Designing a minibinder for riboflavin synthase

The target is riboflavin synthase from Aquifex aeolicus.

Target sequence: MFTGLVEDLGKVKNLTLSSKGAKLSVETKLEDVKLGDSVSVNGACLTVVDIKSSTLTFDVSPETLKRTNLGKLKTGDYVNLERALRVGERLGGHIVQGHVDFTAPVKSFNFLGEHYELVIEIPEEWSIYVVEKGSIALDGISLTVNYVKENKVFINIIPHTYKSTNLQFKKVGDLLNVETDILGKYVINYLNKLKKKEDIFKEFLKW

Starting binder: GAEEVRWRFEIQLEILENYIEYFVRVGGNDELQEGTNKVMMMFADAVEEKLKENKELSEEDKRRLQRRLDRLKREMRRLYREFQERKRRRQ

Co-folded model of the target and the binder:
């Protein structure tokens, strides 16, 4: 479980693709990371399989490569990093599983004098999960939806978030990993099925 | 230990607070508000049952967590009553 509060802007050292997935290596300032730990990389939950100095290596499954922007990473690119929630910590942003639902292209990204306006285009079938003034995770960043117009989502980005995350490097046409709010997923699942009590909030009862 | 167990319950109560916020944010969509109320009340009842059954927490910790849960449940009921009143006026 993650919060969408980015802890470090990591730098890609290597991405090696194969028919069985990929190995991704990222240089980071994150501390207290151990083999087997879960780390969010642009909002995708990955397991640390090797640590050499300040470089973490992850295995990336073929499915994760297909669902995310991770397969397009190149040496020198920046990624948003967050460690999994630890005992004693609070939910700072919102609940982020690290399970990317889809990628969405940037349609516009403009500075408006005090804030940036980011507009993304989402698949129409996902629009019911995106709520005005609700939470959304973009590349692992917890953000508030300003409003929705058809299949476009408008998000205000404060300068601190822009400068401390990989958003500062995003341009029109670039893909962002999107995770919709799990609270909305559970509510909609309940409404569609009506009788599967054990499927409702099961991830939350594991605590 | 007891510190970890207390922390896990605190996280569950924070999740419940997030449900309350989500209920308010989906205002204007009656079906989503109804669904959110049902899901969050079922979750609150599940947390309460787990709290009653817990053997690791002190009685003081249980009472503190239960009082916080009771406050959250009262807020949920108040918000749902307000929603139902607005829905009736729109008939």
């Amino acid at each position: 479980m993650f919060t969408g509060l980015v802890e470090d802007l990591g730098k890609v050292k290597n991405l090696t693709l194969s028919s069985k997935g990929a190995k991704l290596s990222v240089e980071t300032k994150l501390e207290d990371v151990k083999l087997g730990d879960s780390v969010s990389v642009n909002g995708a939950c990955l397991t640390v399989v090797d640590i050499k100095s300040s470089t973490l290596t992850f295995d990336v499954s073929p499915e994760t490569l297909k669902r995310t922007n991770l397969g397009k990473l190149k040496t020198g690119d920046y990624v948003n990093l967050e460690r999994a929630l630890r005992v004693g910590e609070r939910l700072g942003g919102h609940i982020v599983q690290g399970h990317v639902d889809f990628t969405a292209p940037v349609k516009s990204f403009n500075f408006l004098g005090e804030h940036y306006e980011l507009v993304i285009e989402i698949p129409e079938e996902w629009s019911i999960y995106v709520v005005e003034k609700g939470s959304i995770a973009l590349d692992g960043i917890s953000l508030t939806v300003n409003y929705v117009k058809e299949n476009k989502v408008f998000i205000n980005i404060i300068p601190h978030t822009y400068k401390s995350t990989n958003l500062q490097f995003k341009k029109v046409g670039d893909l962002l990993n999107v995770e919709t709010d799990i609270l909305g997923k559970y509510v909609i699942n309940y409404l569609n099925k009506l009788k599967k009590k054990e499927d409702i909030f099961k991830e939350f009862l594991k605590w | 230990g007891a510190e970890e167990v207390r922390w896990r319950f605190e996280i569950q109560l924070e999740i419940l607070e997030n449900y309350i916020e989500y209920f308010v944010r989906v205002g204007g969509n009656d079906e989503l508000q109804e669904g959110t109320n049902k899901v969050m009340m079922m979750f609150a009842d599940a947390v309460e049952e787990k709290l009653k059954e817990n053997k690791e927490l002190s009685e003081e910790d249980k009472r503190r967590l239960q009082r916080r849960l009771d406050r959250l449940k009262r807020e949920m009921r108040r918000l749902y009553r307000e929603f139902q009143e607005r829905k009736r006026r729109r008939q």

Every structure and binding effect described here is computed, not measured.

What happens with the binder swaps Y19W and E31R, where Y19 touches target L183 and F204, and E31 touches target L191? Predicted binding is about unchanged, so the starting design remains the current lead. The larger W19 also reaches target Y186 and F201, and R31 hydrogen-bonds to the backbone of target L191, but shifting contacts around target W207 may offset these gains.

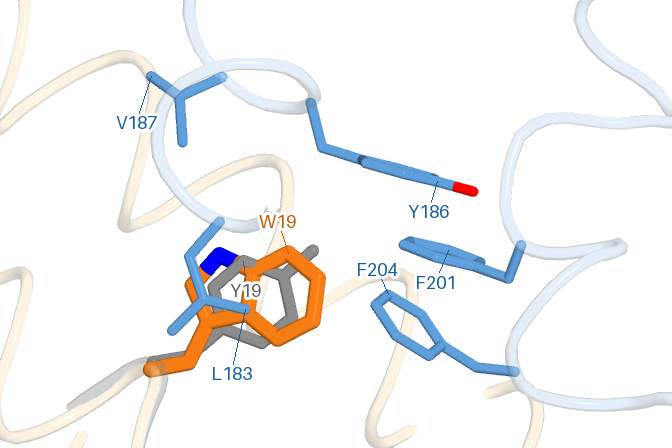
Y19W, with the old side chain gray, the new one orange, and target L183, Y186, F201 and F204 blue. The close-ups each come from a single predicted structure, whose polar contacts are dashed; some don't hold up in repeat predictions, and the text doesn't count them.

What if Y19W comes with K50R, at a lysine resting on target L205? This pair is predicted to weaken binding. W19 again reaches further, and R50 bonds to the backbone of target L205. Binder I11, Y22 and R25 each lose contact with a partner, so the bulkier ring may unsettle the first helix.

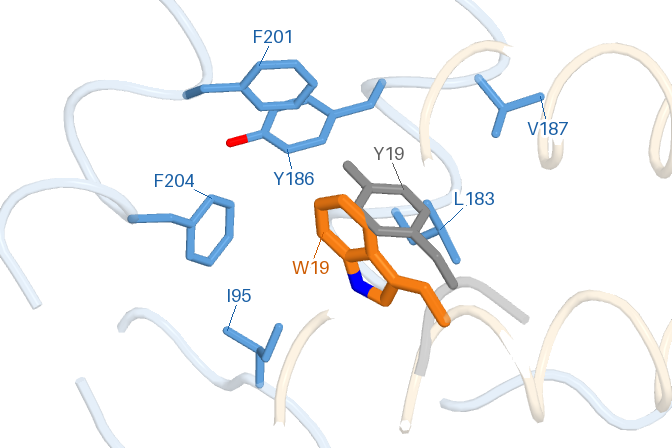
Y19W near target I95, L183, Y186 and F204.

How does Y19W fare alongside R25K, whose arginine lies against target K133 and bonds to its backbone? Weaker binding is predicted. K25 keeps the contact without the hydrogen bond, and binder Q12 lets go of target W207. Either loss could matter.

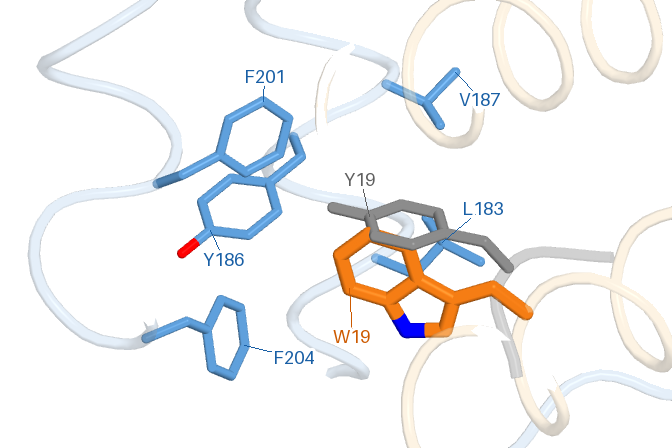
Y19W beside target L183, Y186, F201 and F204.

What about W7L, N18M and Y22H? W7 covers target loop residues L85 to G88 and bonds to that loop's E89 backbone, N18 grazes target L91, I95 and L183, and Y22 meets target L183 and G184. The trio is predicted to weaken binding greatly. The binder can no longer be placed reliably, perhaps partly because leucine cannot replace tryptophan's broad ring or hydrogen bond.

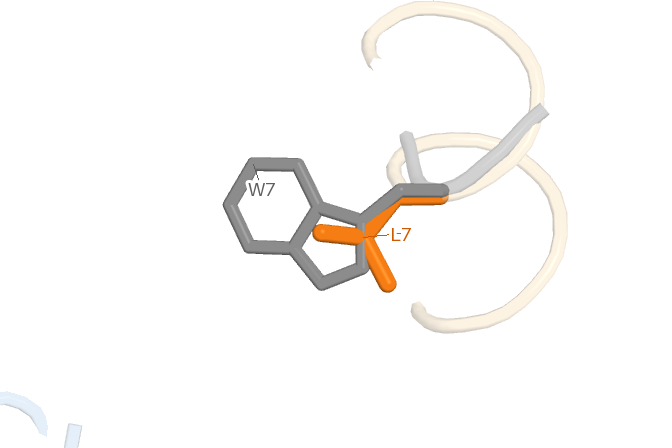
W7L, with the old binder laid onto the new pose.

Suppose Y22H comes with Q12F and K38V instead? Q12 bonds to the target backbone at F204 and W207, and K38 leans on target Y190. These swaps are predicted to weaken binding. The binder shifts, and although V38 still meets target Y190, neither F12 nor H22 finds a steady partner. The original residues may help hold it in position.

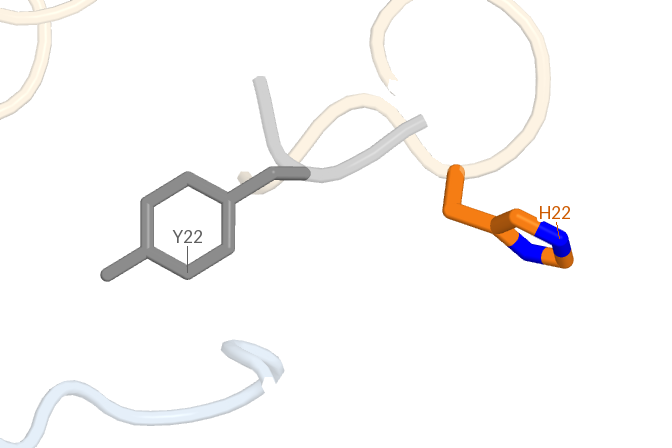
Y22H, with the old binder superimposed on the new pose.

What follows from W7E, I11Y and F43A? Besides the loop-covering W7, these replace I11, which contacts target L85, L91 and W207, and F43, which contacts target F201, F204 and L205. Predicted binding weakens sharply, and no dependable arrangement emerges. Removing large rings from hydrophobic patches is a plausible cause, as is crowding by the new tyrosine.

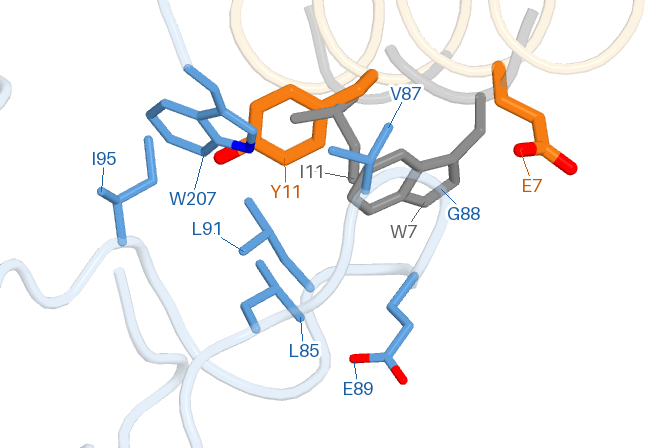
W7E and I11Y with target L85, V87, L91 and W207.

How do I15F, R25M and M42D perform, given that I15 touches target I95 and F204, R25 holds target K133, and M42 lies on target K197 and F201? Together they are predicted to weaken binding. F15 adds target L183 and Y186, and D42 forms a salt bridge with target K197 but leaves F201. That lost packing, and the hydrogen bond M25 cannot make, may outweigh the gains.

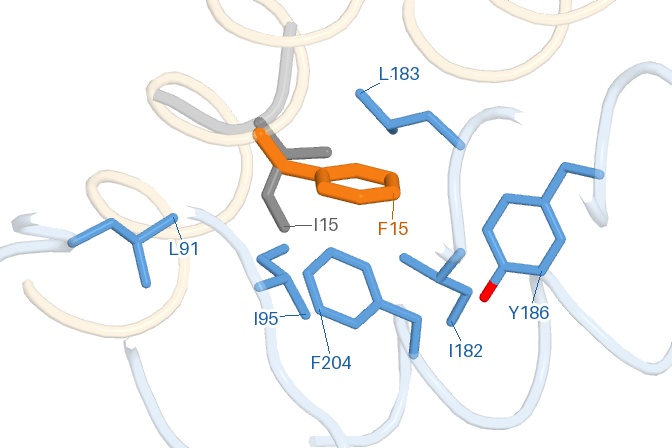
I15F among target I95, L183, Y186 and F204.

And I15L with K50Y, at the residues facing target I95 and F204, and target L205? This trial is also predicted to weaken binding. L15 adds target I200 and Y50 reaches target W207, but binder W7, I11 and Q12 lose interactions with that tryptophan. The target's tail may sit less well in this arrangement.

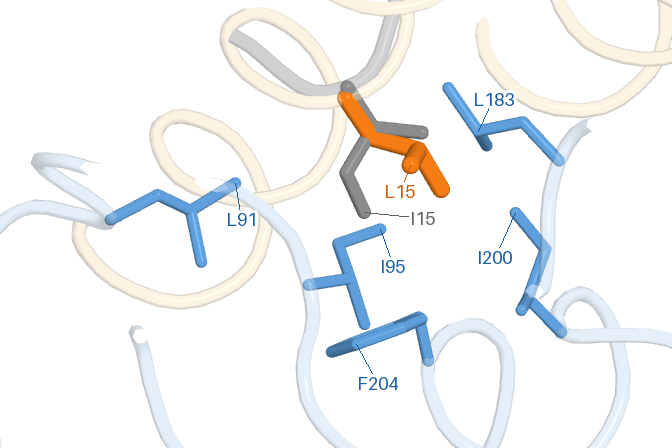
I15L near target I95, I200 and F204.

What do R8K and Y19F do, with R8 lying against target W207 and Y19 against target L183 and F204? Predicted binding holds about level, and the swaps are not kept. Both new residues retain those partners, suggesting that the tyrosine's hydroxyl is dispensable in this hydrophobic spot.

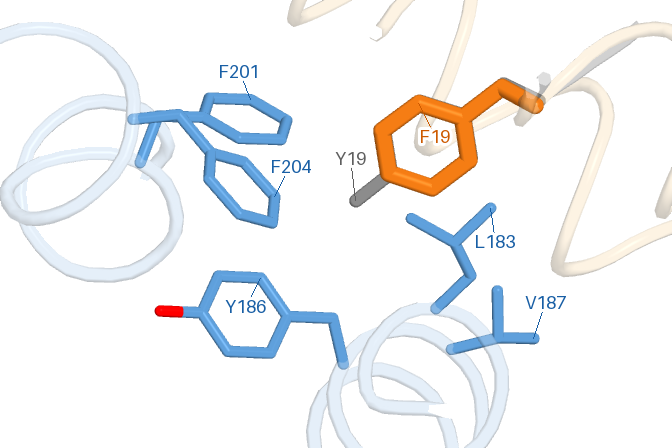
Y19F beside target L183 and F204.

What of I15M and E31N, changing the isoleucine on target I95 and F204 and the glutamate on target L191? The prediction is weaker binding. M15 extends to target M1 and W207, while the shorter N31 only brushes target L191. Lost reach at 31 or a more flexible chain at 15 could be responsible.

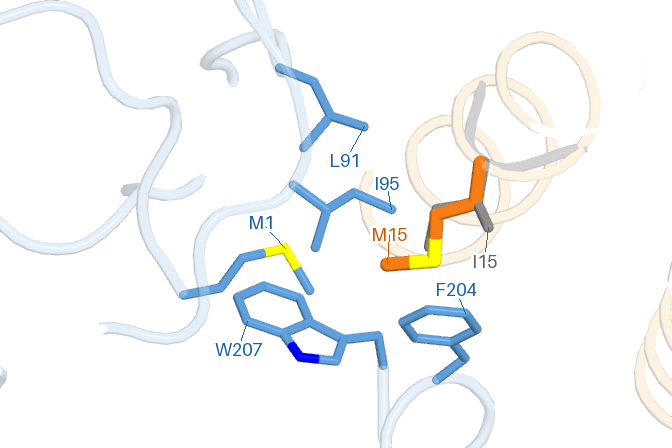
I15M with target M1, I95, F204 and W207.

Where do W7Y, Y19L and K50V take the design? The old residues meet the target's loop around V87, its L183 and F204, and its L205, respectively. The combination is predicted to weaken binding severely. With no trustworthy placement, contacts cannot explain it, though every trial that has lost its placement so far has replaced W7.

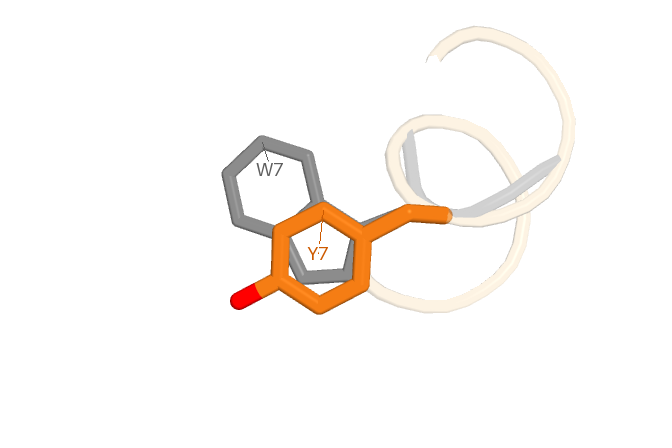
W7Y, with the old binder overlaid on the new pose.

What results from R8P and M42E, where R8 touches target W207 and M42 touches target K197 and F201? Much weaker binding is predicted. P8 still meets target W207, but binder W7 and Q12 lose it, and E42 keeps only target F201. Proline may distort the first helix, and a charge probably sits poorly against that phenylalanine.

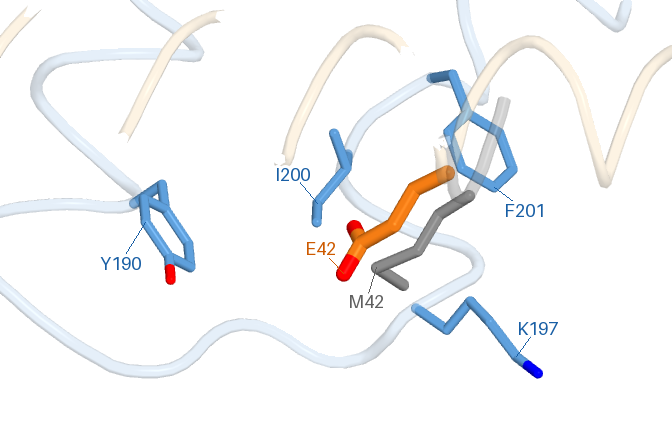
M42E near target Y190, K197 and F201.

How about N18Q and Y19F, with N18 only skimming target L91, I95 and L183, and Y19 on target L183 and F204? The pair is predicted to strengthen binding and becomes the current lead. F19 keeps its partners, while Q18 meets target H94 and bonds to the backbone of target I95. Glutamine's extra length plausibly brings its amide within reach, though that swap is not tested alone.

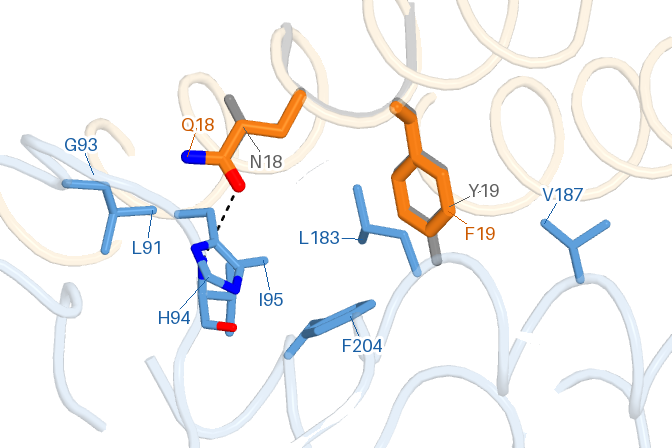
N18Q and Y19F with target H94, I95, L183 and F204.

What comes of G35W and V39L, where G35 scarcely reaches target V187, Y190 and L191, and V39 sits on target V187, Y190 and F201? They are predicted to weaken binding greatly. W35 settles on target Y190 and L191, and L39 adds target I200, yet binder T36 loses target V187 and Q18 switches backbone partners. The added bulk may wedge the second helix out of place.

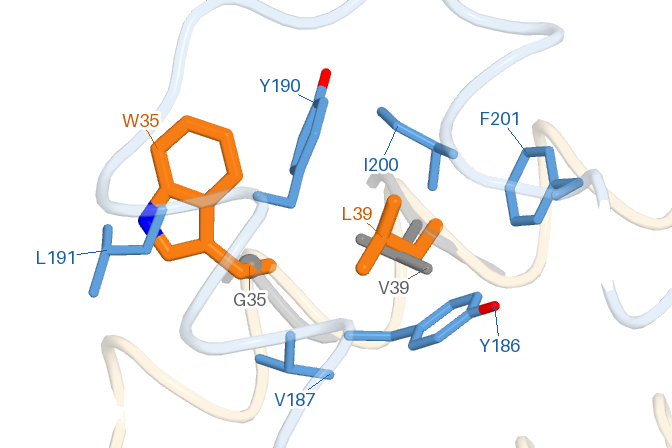
G35W and V39L beside target V187, Y190, L191 and I200.

What is the effect of Q18K, F19W and E31R? Q18 engages target H94 and I95, F19 target L183 and F204, and E31 target L191. Predicted binding barely moves, and the current lead stands. K18 bonds to the target backbone at L91 and G93, W19 adds target Y186 and V187, and R31 stays on target L191. Losses elsewhere, including binder R25's hydrogen bond, may cancel the gains.

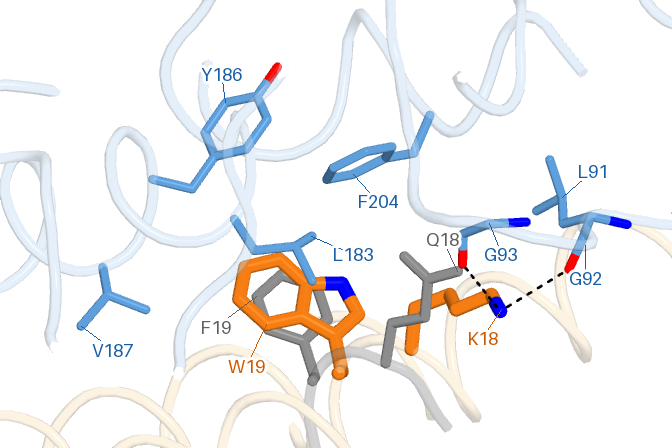
Q18K and F19W near target L91, G93, Y186 and V187.

What if R25K and E31R come together, changing the arginine bonded to target K133 and the glutamate against target L191? They are predicted to strengthen binding slightly, and both join the current lead. K25 touches target K133 without the bond, while R31 bonds to target N192 and the backbone of target L191. These links may repay the loss.

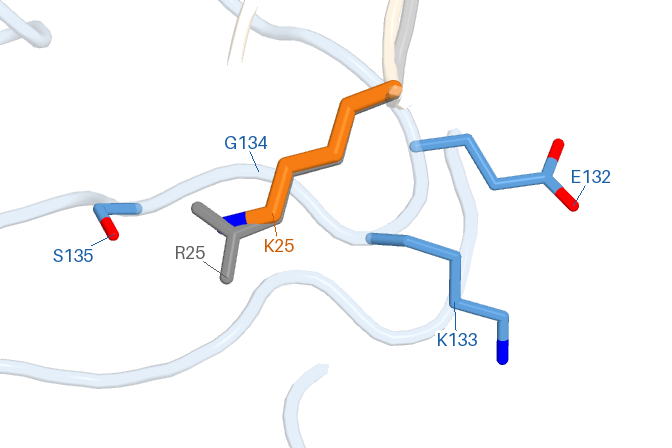
R25K beside target E132, K133, G134 and S135.

How does this design respond to Q18K, F19W and K50R? Here Q18 and K50 bond to the target backbone at I95 and L205, respectively, and F19 touches target L183 and F204. No real change in binding is predicted, so none is carried forward. K18 bonds to target L91 and G93, W19 spreads onto target Y186 and V187, and R50 behaves like the lysine. Binder T36 and V39 lose target V187, suggesting an even trade.

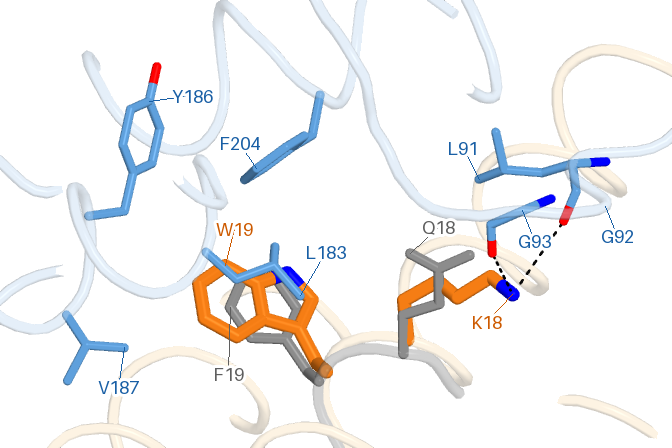
Q18K and F19W with target L91, G93, L183 and V187.

What do R8L, Q12W and T36F bring, where R8 touches target W207, Q12 bonds to the target backbone at L205 and W207, and T36 meets target V187? They are predicted to strengthen binding slightly and are kept. L8 and F36 retain those partners, while W12 lies on target L205 and W207 and bonds to the backbone of target F204. Binder Y22 also gains bonds to target S135 and D181. Greasier side chains probably suit these nonpolar partners, but no single swap can be credited.

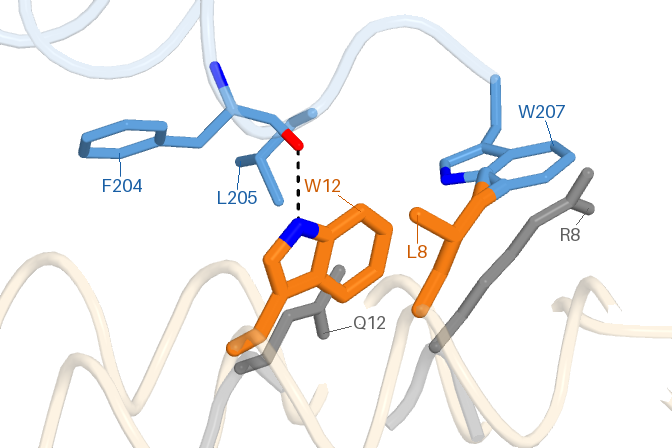
R8L and Q12W near target F204, L205 and W207.

That design is the best overall. It carries R8L, Q12W, N18Q, Y19F, R25K, E31R and T36F, which together are predicted to strengthen binding greatly over the start.

Final binder: GAEEVRWLFEIWLEILEQFIEYFVKVGGNDRLQEGFNKVMMMFADAVEEKLKENKELSEEDKRRLQRRLDRLKREMRRLYREFQERKRRRQ

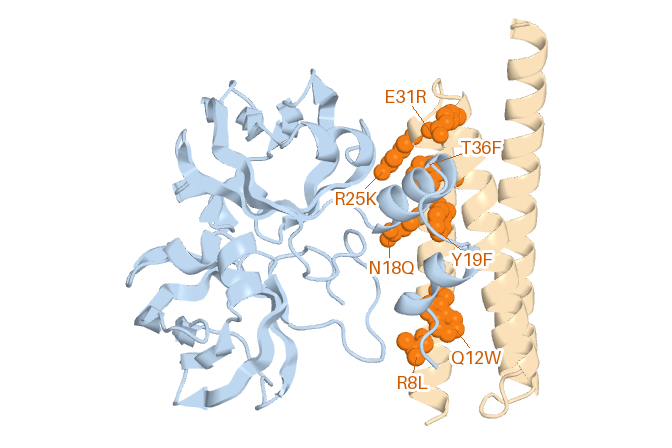
The final complex, with the target pale blue, the binder pale orange and the changed side chains as orange spheres.

What does this target want from a binder? The predictions favor tryptophan at 7 across the target's loop around V87, isoleucines at 11 and 15, and a retained E14 paired with target R90. Along the target's hydrophobic stretch from L183 to W207, they favor binder L8, W12, F19, F36, V39, M42 and F43. They also favor side chains that can reach hydrogen-bond partners: tyrosine at 22, arginine at 31 and glutamine at 18, although the glutamine's bond is not evident in the final model.

The predictions argue against replacing W7, I15 or Y22, and against proline at 8, acids at 42 and extra bulk at 35 and 39, while tryptophan at 19 adds contact without a predicted gain. Because the swaps all come in groups, these lessons are firmer for the combinations than for any one position.